Biochemist: The target is a cytochrome P460 family protein from Roseimicrobium sp. ORNL1: MVRQDSQAQDAASQPDAGAGTKTPVVDAAKTNQPEDAAVFVTEIPAGYRDWKLISVAREEGSIDDIRAVLGNDIAIKAYREGTLPFPDGAIIARLAWSLIPSEENNRAFGKEQSHVAGAPKNGVQFMVKDSKKYAATGGWGYGQFENGSGKTVERAKLATCFACHEAIQSRDYVFTHYAH

The starting design is a 94-residue minibinder: SKGVTFEKFAKALRKVLKYNKEDLKKVKEGKMSPEDLGMQIQQSLSGFDRIIYLIKSPEEKKKARKLLEEVLKEEPELMKVLEEFIKKEKEEQR

Where do they meet?

Structural biologist: Binder helix 1 lies along a helical stretch of the target that includes T160, A163 and E166. Helix 2 covers target C164, A167 and F175 and reaches the loop at S62 and I63. All structures and outcomes here are computed predictions, not measurements. Each round is compared with the best design so far, the reference.

Biochemist: Round 1 is K15->E. In helix 1, K15 rests on target A163 and forms a salt bridge with E166. What happens?

Structural biologist: It is predicted to impair binding severely. The glutamate sits near target E35 and E166, and the binder shifts. Repulsion probably replaces attraction, so K15 stays.

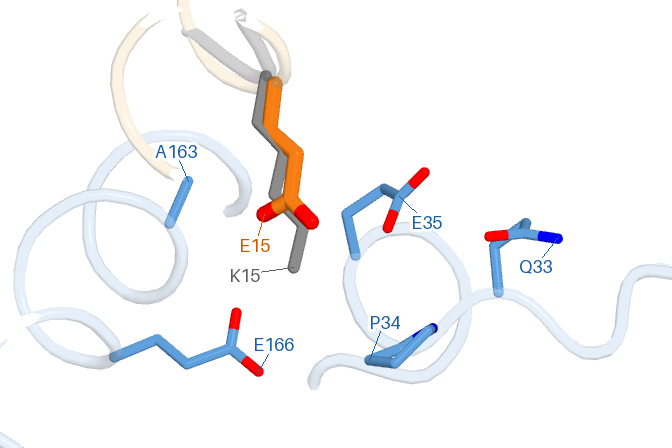
K15->E near target E35, A163 and E166, with the old side chain gray, the new one orange and target residues blue. Dashes in these pictures mark polar contacts in a single prediction; the description keeps to bonds found in a majority of the models.

Biochemist: Round 2 pairs S1->M with D23->W. The loop residue S1 has no stable contact, and D23 in helix 1 grazes target A156.

Structural biologist: The pair is predicted to improve binding and becomes the reference. M1 meets target Q169 and S170, while W23 covers A156, K157 and T160. In the shifted pose, binder M32, M39 and Q40 gain contacts, though Y19 leaves target E35. Burying more nonpolar surface may help, but neither mutation can be credited alone.

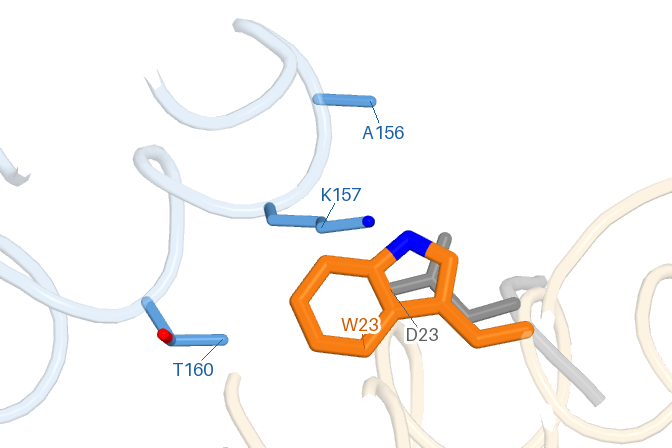
D23->W beside target A156, K157 and T160.

Biochemist: Round 3 tries S44->I in helix 2, where the serine has no lasting target contact.

Structural biologist: Predicted binding is greatly impaired, so S44 stays. The isoleucine touches target D10, but Y19 loses target A159, and M32 and D36 lose target K157. The larger side chain may displace the binder from a better position.

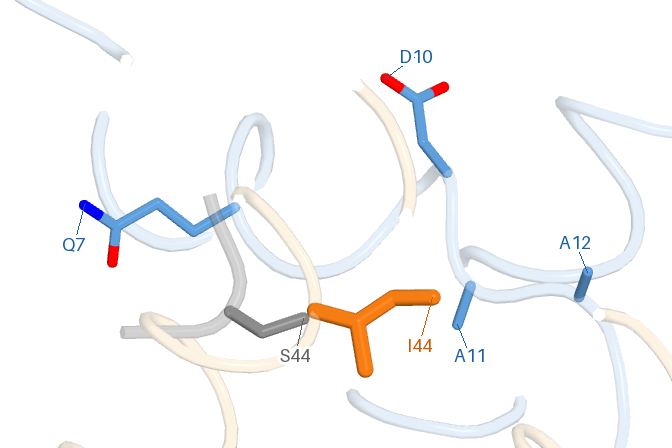
S44->I near target Q7, D10, A11 and A12.

Biochemist: In round 4, Q43->M replaces a helix 2 residue that hydrogen-bonds to target Q125.

Structural biologist: Predicted binding is about the same, and the reference stands. The methionine settles against target Q144 as the pose moves, perhaps making up in packing for the lost hydrogen bond.

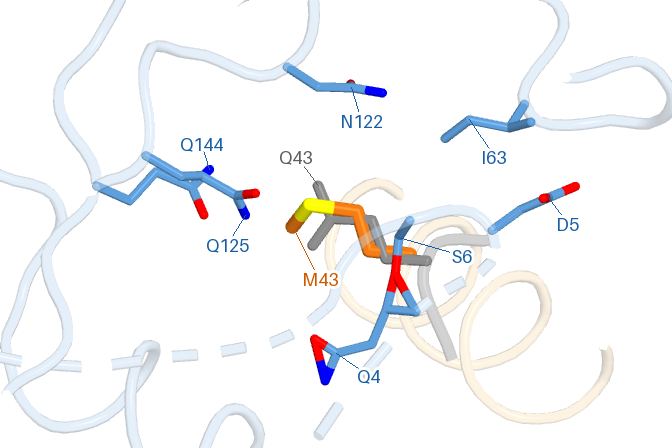
Q43->M with target N122, Q125 and Q144.

Biochemist: What about F48->W in round 5? This helix 2 ring lies against target C164.

Structural biologist: That is predicted to impair binding, so F48 remains. Tryptophan still reaches target C164, but M32 and D36 separate from target K157, breaking a salt bridge. The bigger ring seems to fit only by moving the binder.

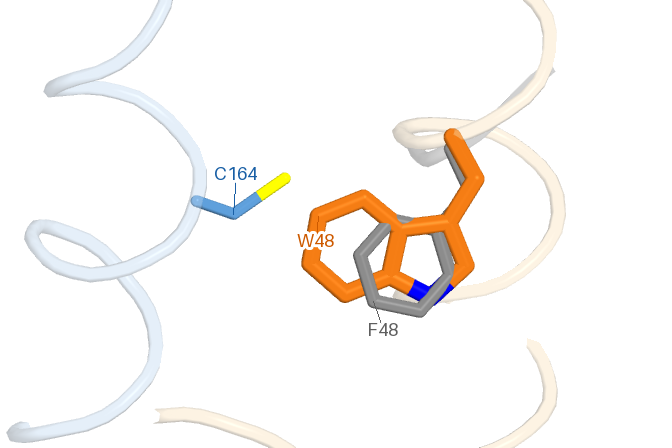
F48->W beside target C164.

Biochemist: Round 6 is V4->K, at a loop position touching target I168.

Structural biologist: A large impairment of binding is predicted, and V4 stays. Lysine finds no steady partner. Binder S46 gains target I63, but contacts with target S170, N122 and R171 disappear. A charged side chain is probably a poor match for that isoleucine.

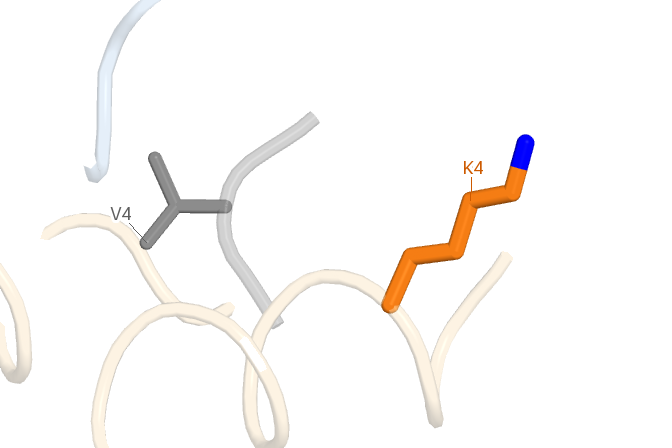
V4->K, with the old binder laid onto the new pose and no target residue close enough to draw.

Biochemist: Round 7 makes Q40->Y in helix 2. The glutamine hydrogen-bonds to target T160.

Structural biologist: This is predicted to improve binding and is carried forward. Y40 lies against target K157, whose long aliphatic stem may suit an aromatic ring. The binder resettles, with hydrogen bonds from W23 to target E154 and from Q43 to the backbone of target N122. These gains apparently outweigh M32 and D36 letting go of target K157.

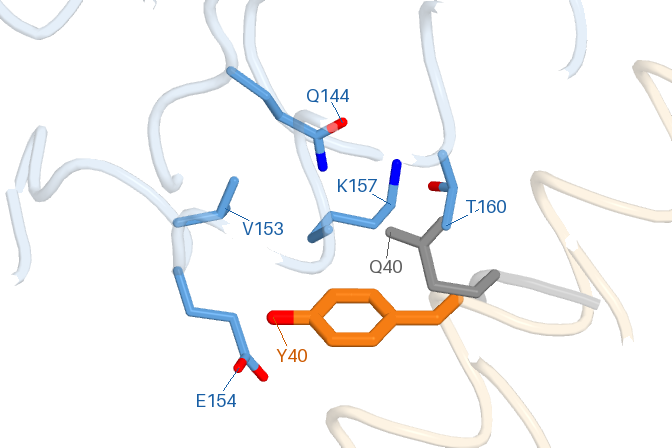
Q40->Y with target E154, K157 and T160.

Biochemist: Round 8 is Q93->R in helix 4, where glutamine only brushes target S98 and K121.

Structural biologist: Expected binding hardly changes, so it isn't kept. Arginine forms a salt bridge with target D64 but also approaches the positive K121, and the two effects may cancel.

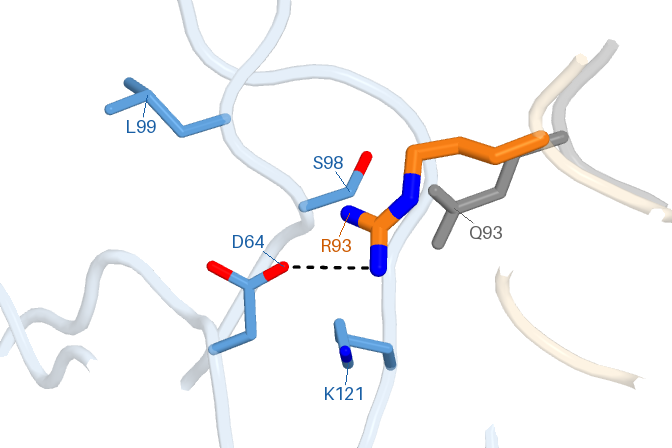
Q93->R near target D64, S98 and K121.

Biochemist: Round 9 combines M1->L and Y40->P. M1 touches target Q169 and S170, and Y40 rests on target K157.

Structural biologist: Together they are predicted to impair binding, and both are dropped. L1 has no stable contact, and P40 just grazes target T160. The hydrogen bonds gained in round 7 vanish, although D36 recovers its salt bridge with target K157. Proline may distort helix 2, but its effect can't be separated from the leucine's.

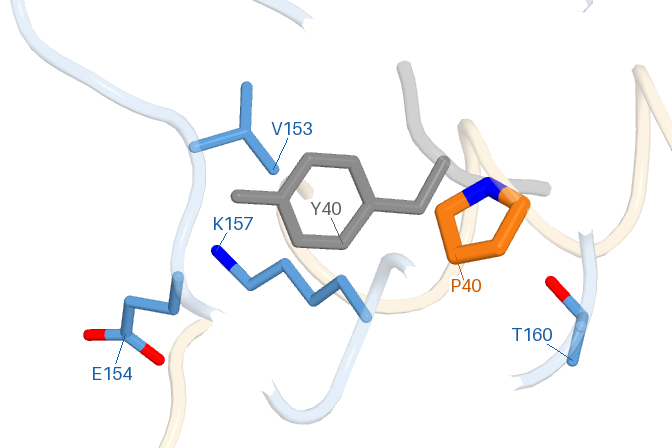
Y40->P with target E154, K157 and T160.

Biochemist: Round 10 tries I51->R. From helix 2, I51 contacts target C164, A167 and F175.

Structural biologist: The prediction is a severe impairment of binding, so I51 stays. The variant can't be placed reliably, leaving its contacts unknown. Presumably this nonpolar patch cannot accommodate a long, charged side chain.

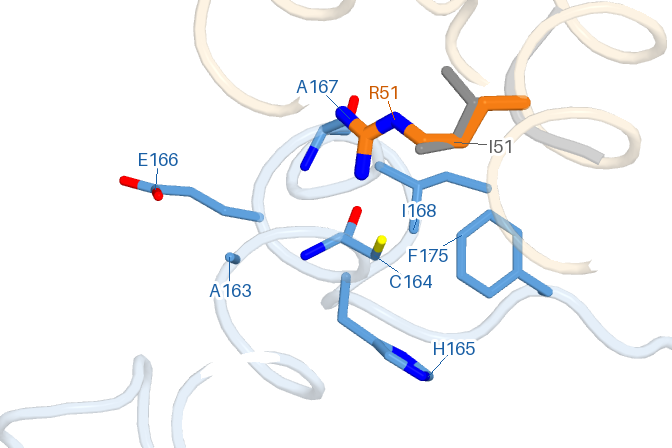
I51->R laid onto the earlier design's pose, near target C164, A167 and F175.

Biochemist: And V16->I in round 11? This helix 1 valine lightly touches target T160, A163 and C164.

Structural biologist: Binding is predicted to be essentially unchanged, and V16 remains. Isoleucine packs against all three, while the shifted pose adds contacts elsewhere and brings binder D36 near target E146. That repulsion might offset the closer fit.

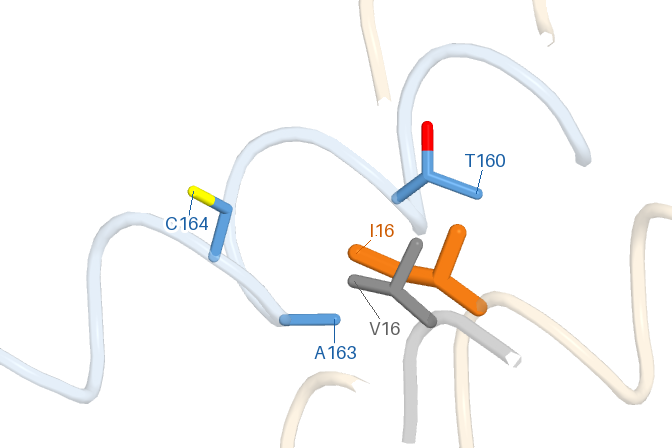
V16->I beside target T160, A163 and C164.

Biochemist: Round 12 is R50->Q in helix 2. The arginine lies on target F175 and forms a salt bridge with E59, with target R67 close by.

Structural biologist: Predicted binding improves, making this the reference. Q50 keeps the contact with target F175, and L54 gains target R171. Relieving repulsion from target R67 is probably worth more than the lost salt bridge.

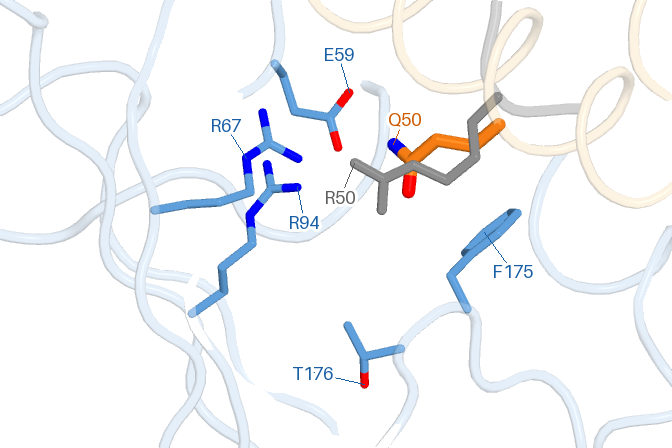
R50->Q with target E59, R67, R94 and F175.

Biochemist: Round 13 pairs D36->E with Q93->I. D36 in helix 2 now has no steady partner, and Q93 rests on target S98.

Structural biologist: Predicted binding stays level, so neither is kept. I93 holds the same contact, and E36 comes near the like charge of target E154. Neither appears to add a useful interaction.

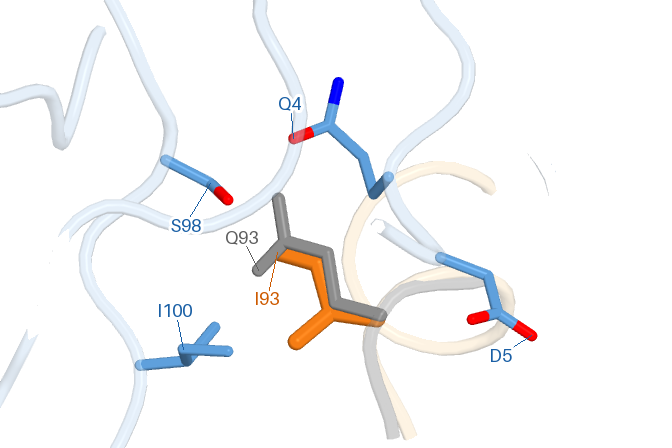
Q93->I near target S98 and I100.

Biochemist: Round 14 brings K26->L and Q43->E. K26 in helix 1 has no stable contact, while Q43 now touches target N122 and hydrogen-bonds to K157.

Structural biologist: There is little predicted change in binding, and the reference holds. L26 stays free of the target. E43 keeps target N122, hydrogen-bonds to Q144 and forms a salt bridge with K157, and binder Q42 gains a hydrogen bond to N122. However, Y19 loses target A156 and W23 loses its bond to target E154, which may balance the gains.

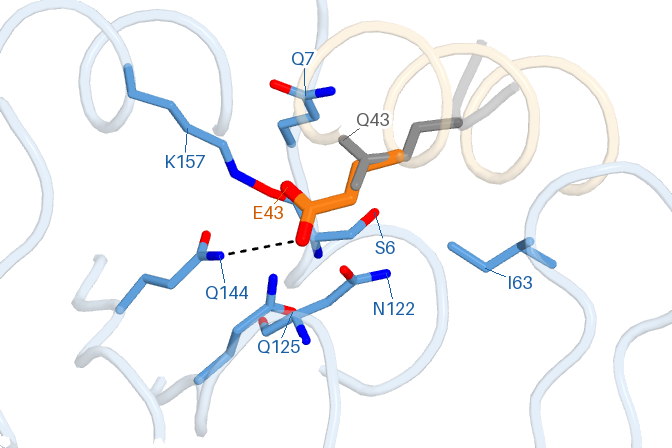
Q43->E with target N122, Q144 and K157.

Biochemist: Round 15 is Y19->S with S46->K. Y19 in helix 1 spans target A156, A159 and T160, and S46 in helix 2 touches target I63.

Structural biologist: The combination is predicted to impair binding and is set aside. S19 scarcely reaches target T160. K46 keeps target I63 and pairs with E59, but lies near R67. Lost aromatic packing, repulsion or both could be responsible.

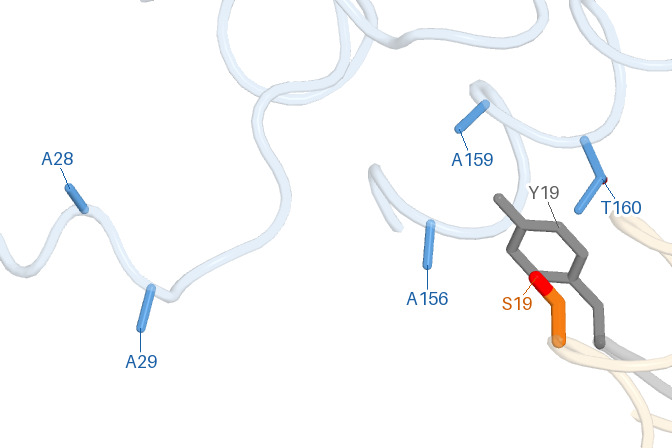
Y19->S beside target A156, A159 and T160.

Biochemist: Round 16 reverses a charge with D36->R, where the aspartate still has no steady contact.

Structural biologist: Modelled binding is much the same, so D36 stays. Arginine forms salt bridges with target E146 and E154, and Y19 gains a hydrogen bond to target E35. W23 loses its bond to target E154, so the binder may largely be trading one interaction for another.

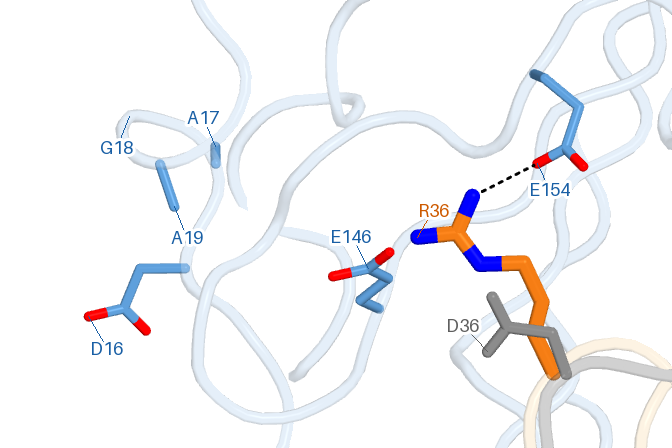
D36->R near target E146 and E154.

Biochemist: Round 17 is K18->H, at a helix 1 position without a lasting target contact.

Structural biologist: No real change in binding is predicted, and K18 is retained. The pose moves, but histidine finds no partner either, suggesting this position contributes little.

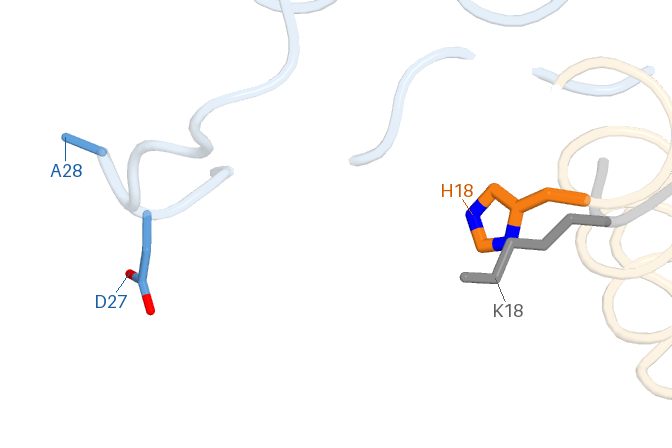
K18->H near target D27 and A28.

Biochemist: Which design comes out best overall?

Structural biologist: The reference from round 12, carrying S1->M, D23->W, Q40->Y and R50->Q. It is predicted to bind far better than the start, with a confidently modelled interface. Its sequence is: MKGVTFEKFAKALRKVLKYNKEWLKKVKEGKMSPEDLGMYIQQSLSGFDQIIYLIKSPEEKKKARKLLEEVLKEEPELMKVLEEFIKKEKEEQR

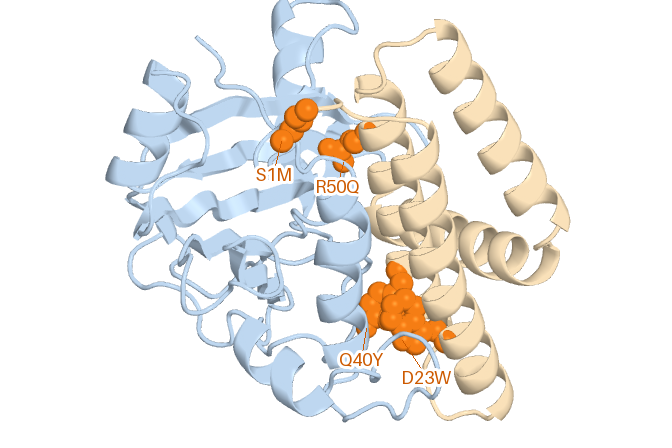
The whole final complex, with the target pale blue, the binder pale orange and side chains that differ from the start as orange spheres.

Biochemist: So what does this target want from a binder?

Structural biologist: The predictions favor a nonpolar core, with binder F48 and I51 on the patch formed by target C164, A167 and F175, and V4 on target I168. They favor aromatic residues at binder positions 19, 23 and 40 along target A156 to T160, although only Y40 is assessed alone, and W23 shares its gain with M1. Charge should follow the local surface: lysine at binder position 15 opposite target E166, and neutral glutamine at 50 near target R67.

They disfavor positive charge at binder positions 4 and 51, an acid at 15, extra bulk at 44 or 48, and possibly proline at 40. New salt bridges from positions 36, 43 and 93 bring no clear predicted gain, so each added contact has to be weighed against nearby like charges and whatever the rest of the interface gives up.